# Designing a minibinder against an ABC transporter ATP-binding protein

The target is a bacterial ABC transporter ATP-binding protein, the kind of subunit that powers membrane transport. Its site spans loops, helices and strands, mixing aromatic and aliphatic side chains with arginines.

Target sequence: MIAEPLPVSEPVPTPAAPPRDAIRVRGASVIYPGADAPVHALKDVDLTIRQGEFISLIGPSGCGKTTLLRVIADLEPLSSGQMWVNDMSPQDARMARSYGYVFQAPALFPWRTVLANVMLPLQIQGRLPAQCEEIAREQLARVGLAGFEKKYPWQLSGGMQQRVSIARALGFEPRLLMMDEPFGALDEITRDGLNVQLQDLWRREQRTVVFVTHSIAEAVYLSTRIVVMSPRPGRIVKIIDSPLPAERTLAMRDTPEFTALAHEVREALADGHHEH

Starting binder, 70 residues in four helices: MKEEEEFFKMFLNEKRKEKIREYLKKLYAEKGDKSEVSEEEIEEYLKLLKEYLEFLVKQFGIDEVLEYIN

Every structure and effect here comes from prediction, with no binding measured. Mutations are always in the binder, and each variant is compared with the parent, the best design so far.

## 1. Positions 27, 48 and 55

Do Leu27 to Trp, Leu48 to Glu and Phe55 to Met loosen the binder's hold? No, the predicted hold is about the same, and the parent stays. Position 27, in helix 2, still meets target Trp154. In helix 3, Glu48 keeps target Ala105, and flexible Met55 covers target Leu75, Tyr101 and Phe103 as the ring did.

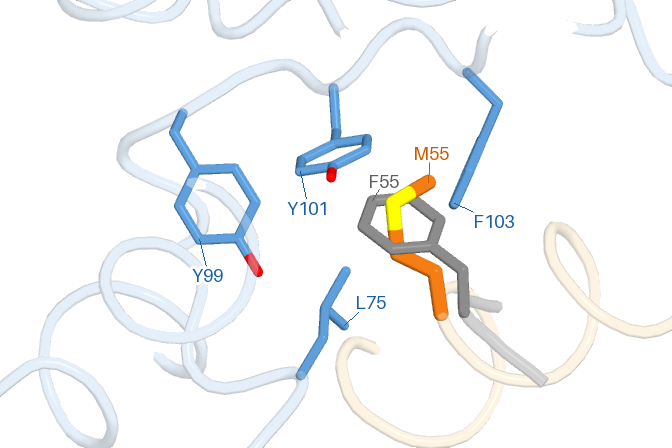
Phe55 to Met by target Leu75, Tyr101 and Phe103, with the old side chain gray, the new orange and the target blue. These views use one predicted model apiece and draw its polar contacts as dashes; the text counts only contacts that most of the models share.

## 2. Positions 11, 20 and 64

Do Phe11 to Met, Ile20 to Lys and Glu64 to Met help, hurt or do neither? They hurt predicted binding badly and are dropped. In helix 1, Phe11 lay against target Phe109 and Trp111; Met11 has no lasting partner. Lys20 loses a faint contact, and nearby Arg16 and Lys19 leave target Trp111. Met64, in helix 4, settles against target Ile124, apparently too little compensation.

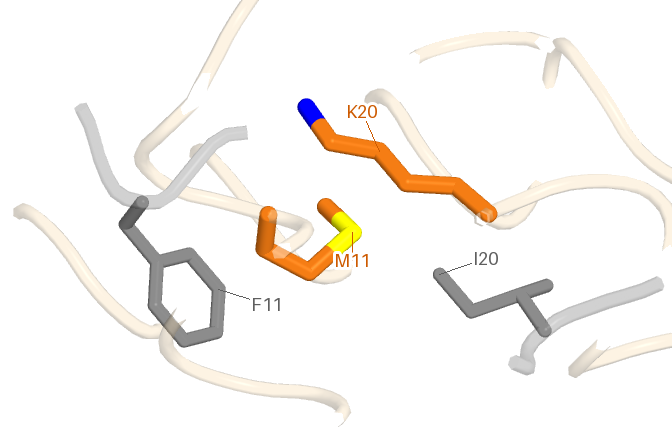
Phe11 to Met and Ile20 to Lys, with the old binder overlaid on the new pose and no target residue near enough to draw.

## 3. Positions 11 and 52

Would Phe11 to Val and Tyr52 to Pro be worth keeping? No, predicted binding declines sharply. Val11 loses the aromatic contacts. Pro52 still touches target Phe103 and Phe109 but gives up tyrosine's hydrogen bond and packing with target Arg168. Proline may also distort helix 3.

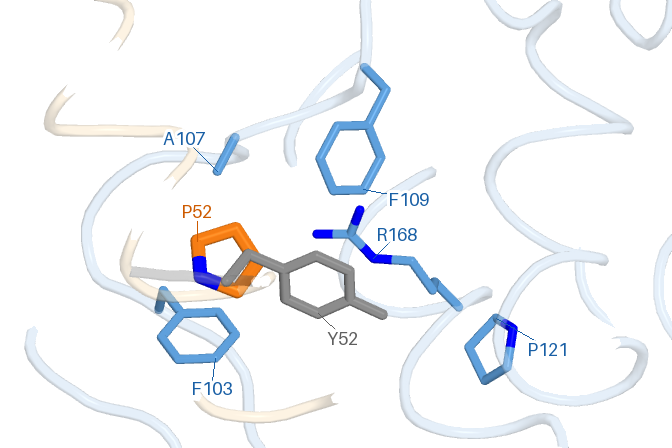
Tyr52 to Pro by target Phe103, Phe109 and Arg168.

## 4. Positions 27 and 64

Do Leu27 to Phe and Glu64 to Ala make a better, worse or equivalent binder? An equivalent one, as modelled, so the parent stays. Phe27 rests on target Trp154 as leucine did, and position 64 still only grazes target Ile124. Extra bulk at 27 again brings no evident benefit.

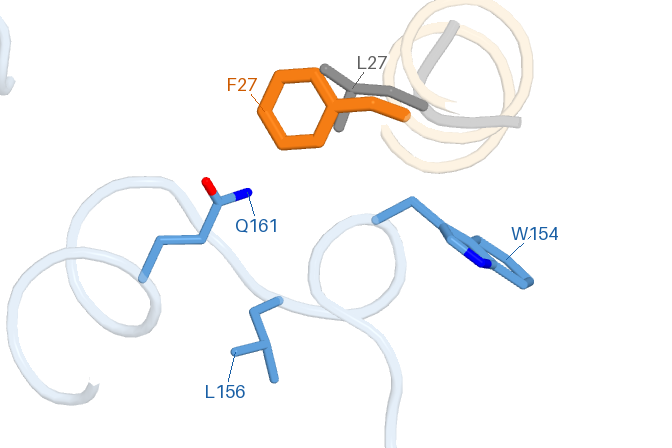
Leu27 to Phe by target Trp154, Leu156 and Gln161.

## 5. Positions 11, 52 and 60

Would Phe11 to Lys, Tyr52 to His and Phe60 to Val be a gain or a loss? A large predicted loss, so they are discarded. His52 preserves tyrosine's contacts, hydrogen bond included, which points suspicion elsewhere. Lys11 comes away from the target. Phe60, in helix 3, nestled among target Arg97, Pro121, Ile124, Gln125 and Phe172; the smaller valine reaches only Ile124.

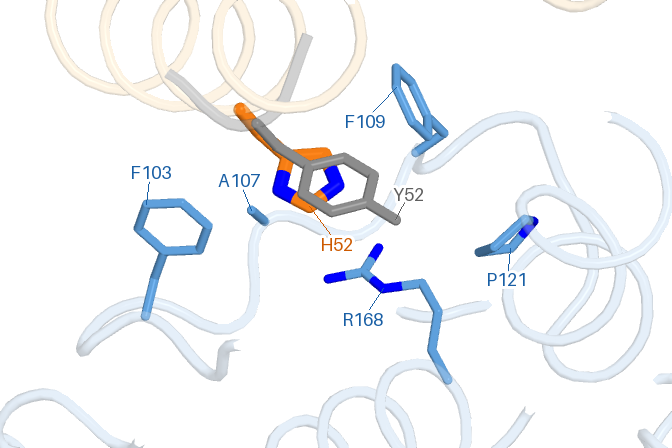
Tyr52 to His by target Phe103, Phe109 and Arg168.

## 6. Positions 11, 58 and 69

Do Phe11 to Ser, Lys58 to Pro and Ile69 to Val weaken the hold? Yes, greatly in the prediction, and the parent stays. Ser11 makes no stable contact. Pro58, in helix 3, loses target Leu75 and a backbone hydrogen bond to target Arg94, while Val69 in the tail keeps isoleucine's partners. Every Phe11 replacement has accompanied a steep fall, suggesting that its ring matters, though it never changes alone.

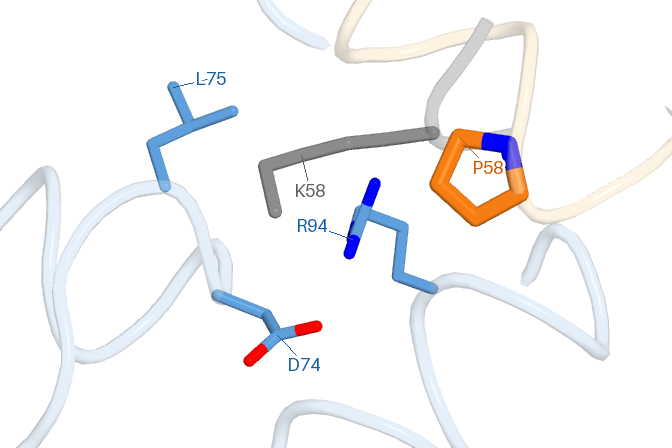
Lys58 to Pro by target Asp74, Leu75 and Arg94.

## 7. Positions 19, 45 and 58

Are Lys19 to Leu, Tyr45 to Arg and Lys58 to Ile helpful, harmful or neutral? Neutral for predicted binding, so none is adopted. Leu19, in helix 2, stays on target Trp111. Unlike proline, Ile58 preserves lysine's contacts. Arg45, in helix 3, gives up target Pro110 and a hydrogen bond to the backbone of target Leu108, which seem dispensable here.

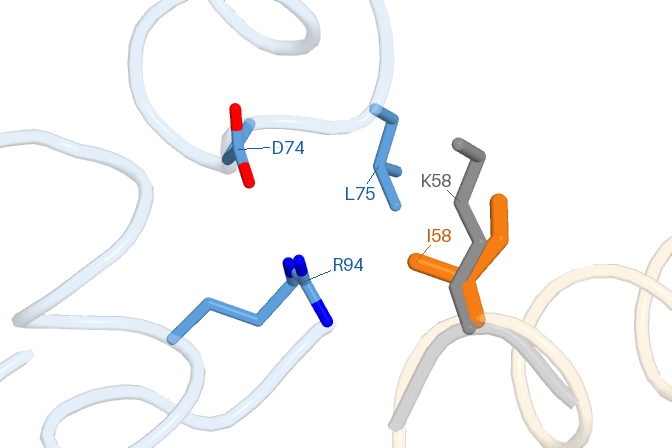
Lys58 to Ile by target Asp74, Leu75 and Arg94.

## 8. Positions 51 and 64

Are Glu51 to Gly and Glu64 to Arg worth adopting? Not especially; predicted binding barely changes, and the parent stays. Gly51, in helix 3, loses a salt bridge to target Arg70 and contact with target Phe103. Arg64 now leans on target Ile124 and hydrogen bonds to its backbone. The effects may cancel, or both may be small.

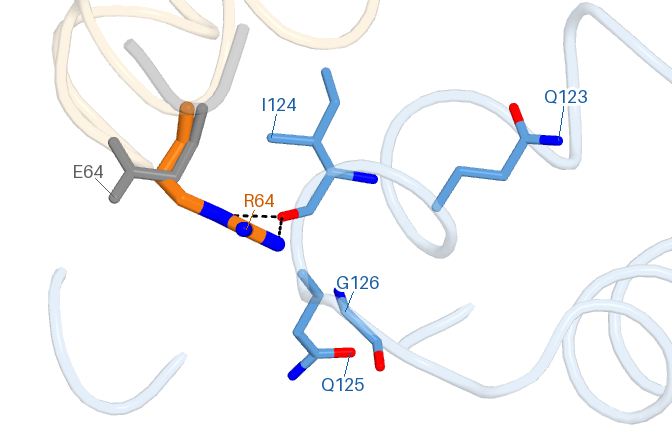
Glu64 to Arg by target Gln123, Ile124 and Gln125.

## 9. Positions 19 and 55

Do Lys19 to Gln and Phe55 to Tyr give a better, worse or equivalent binder? A better one by prediction, and it becomes the parent. Gln19 remains on target Trp111, and Tyr55 on target Leu75, Tyr101 and Phe103. Binder Leu49 gains target Trp111 as binder Leu27 slips from target Trp154. These contacts do not clearly explain the improvement.

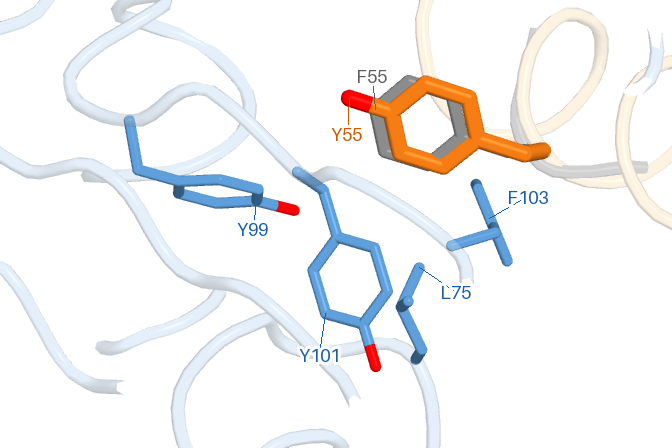
Phe55 to Tyr by target Leu75, Tyr101 and Phe103.

## 10. Positions 59 and 69

Would Gln59 to Ile and Ile69 to Leu bring a gain or a loss? Neither is predicted, so the parent stays. Ile59, in helix 3, trades hydrogen bonds with target Arg97 and Tyr99 for packing against them. Leu69 leaves target Phe109 and only brushes target Leu120, suggesting that the tail's exact fit matters little.

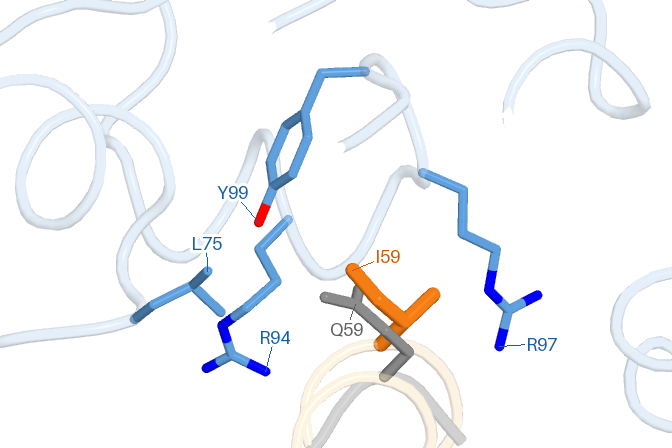
Gln59 to Ile by target Arg94, Arg97 and Tyr99.

## 11. Positions 23, 45 and 52

Do Tyr23 to Trp, Tyr45 to Ala and Tyr52 to Met reduce the hold? Yes, the modelled hold is far weaker, and they are dropped. Trp23, in helix 2, keeps target Pro110 but loses Pro153, Trp154 and a hydrogen bond to Gln161. Ala45 loses contact, and Met52 cannot hydrogen bond to target Arg168 as tyrosine did. Since losing the contacts at 45 was tolerated earlier, 23 and 52 are likelier causes.

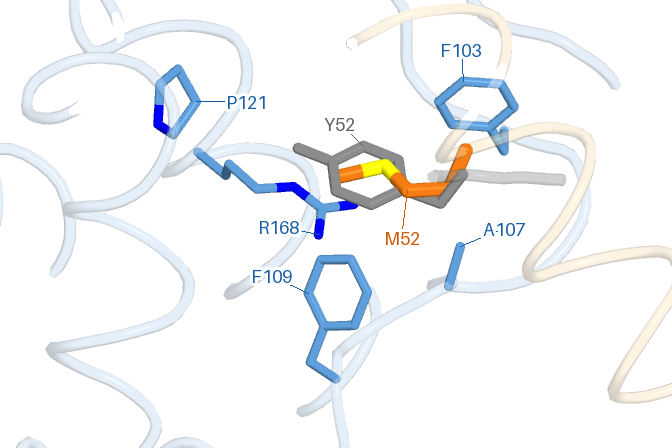
Tyr52 to Met by target Phe103, Phe109 and Arg168.

## 12. Positions 48 and 60

Do Leu48 to Lys and Phe60 to Pro help, hurt or do neither? They hurt predicted binding severely and are discarded. Lys48 still meets target Ala105. Pro60 touches target Met95 and Arg97 but abandons Pro121, Ile124, Gln125 and Phe172. As with valine, the vacated pocket is a plausible cause.

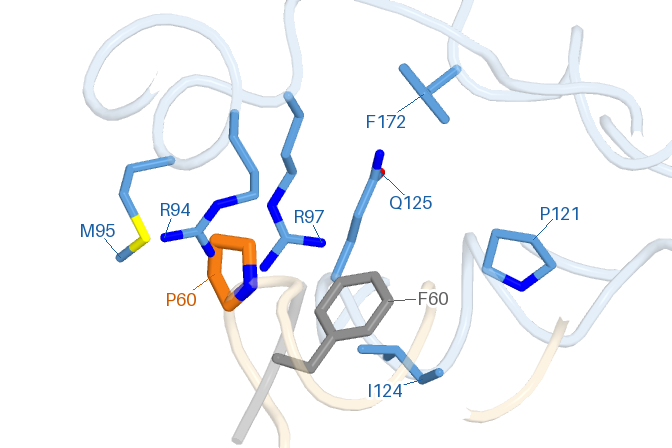
Phe60 to Pro by target Arg97, Pro121, Ile124 and Phe172.

## 13. Positions 19 and 59

Would Gln19 to Ile and Gln59 to Glu be worth keeping? No, predicted binding declines. Ile19 stays on target Trp111. Glu59 forms a salt bridge with target Arg97 but loses glutamine's hydrogen bonds. Ile59 lost those without evident harm, so the cause is unclear; a new charge pair guarantees nothing.

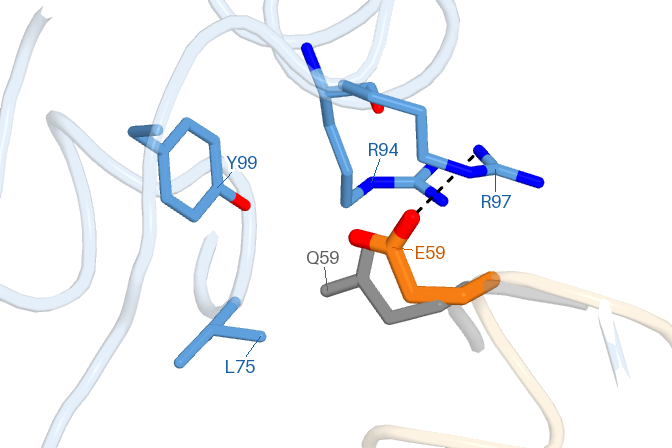
Gln59 to Glu by target Arg94, Arg97 and Tyr99.

## 14. Positions 27 and 49

Do Leu27 to Lys and Leu49 to Phe make a better, worse or equivalent binder? A worse one, as computed, so the parent stays. Lys27 loses already marginal contacts. Phe49, in helix 3, keeps target Ala107 and Phe109 but exchanges Trp111 for Leu108 and Pro110. The larger ring may fit this loop less comfortably.

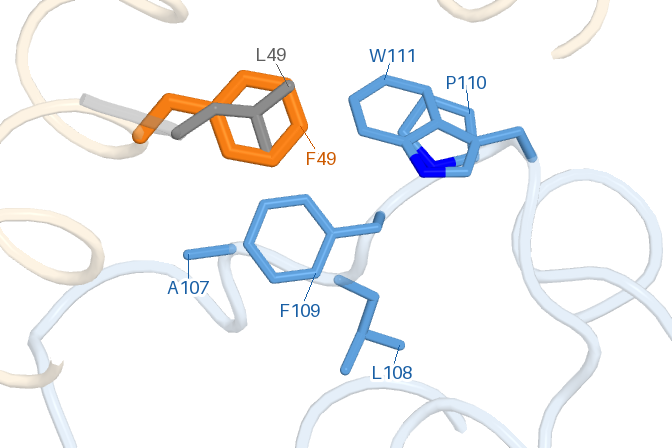
Leu49 to Phe by the target loop from Ala107 to Trp111.

## 15. Positions 16, 45 and 52

Would Arg16 to Lys, Tyr45 to Phe and Tyr52 to Phe be a gain or a loss? A predicted loss, so they are dropped. Lys16, in helix 2, stays on target Trp111. Both rings still pack, but without hydroxyls Phe45 loses its hydrogen bond to target Leu108 and Phe52 its bond to target Arg168. Given the tolerance of Arg45, the latter probably matters more.

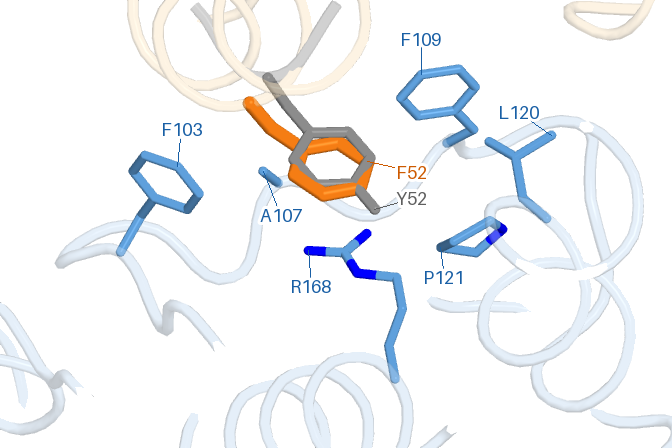
Tyr52 to Phe by target Phe103, Phe109 and Arg168.

## 16. Positions 23, 27 and 68

Do Tyr23 to Phe, Leu27 to Gln and Tyr68 to Lys loosen the hold? No, the predicted hold becomes firmer, and this variant becomes the parent. Phe23 keeps target Pro110, Pro153 and Trp154, while Gln27 takes over the hydrogen bond to target Gln161. Lys68, in helix 4, keeps target Ile124 and gains Gly126, losing Gln123 and a backbone bond to Arg112. Sharing packing and hydrogen bonding between 23 and 27 may help, but no mutation is isolated.

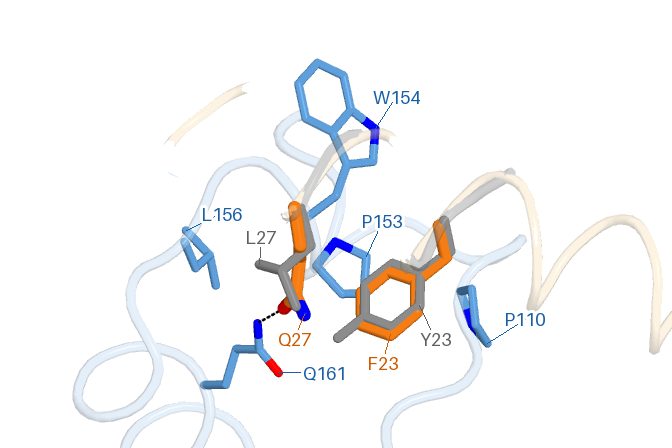
Tyr23 to Phe and Leu27 to Gln by target Pro153, Trp154 and Gln161.

## What this target wants

The best design carries Lys19 to Gln, Tyr23 to Phe, Leu27 to Gln, Phe55 to Tyr and Tyr68 to Lys. It is predicted to bind better than the start, with a confidently modelled interface.

Final sequence: MKEEEEFFKMFLNEKRKEQIREFLKKQYAEKGDKSEVSEEEIEEYLKLLKEYLEYLVKQFGIDEVLEKIN

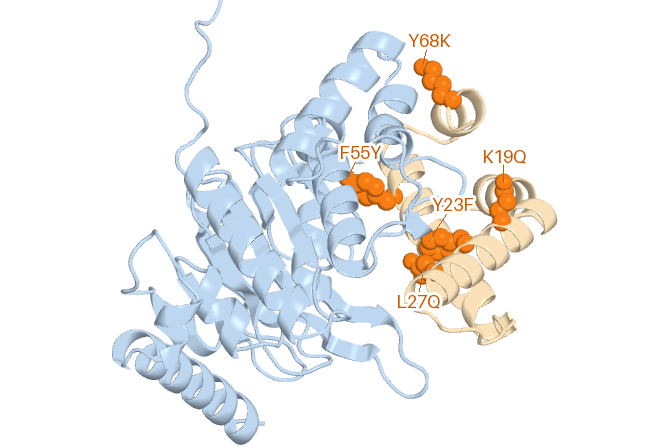
The final complex, with the target pale blue, the binder pale orange and side chains that differ from the start as orange spheres.

Although the mutations always come in groups, the predictions favor aromatic anchors: binder Phe11 against target Trp111, Phe60 in the pocket around target Ile124 and Phe172, and Tyr52 on target Phe103, hydrogen bonding to Arg168. They also favor a phenyl-sized ring at binder position 23 against target Pro153 and Trp154, with a nearby hydrogen-bonding partner for target Gln161. Leucine at 49 and tyrosine at 55 suit the nonpolar surfaces beside them.

Binder positions 45, 48, 51 and 64 appear more forgiving. The predictions argue against replacing Phe11, shrinking Phe60, removing the hydrogen-bonding group at 52, enlarging 23 or 49, and putting proline in helix 3.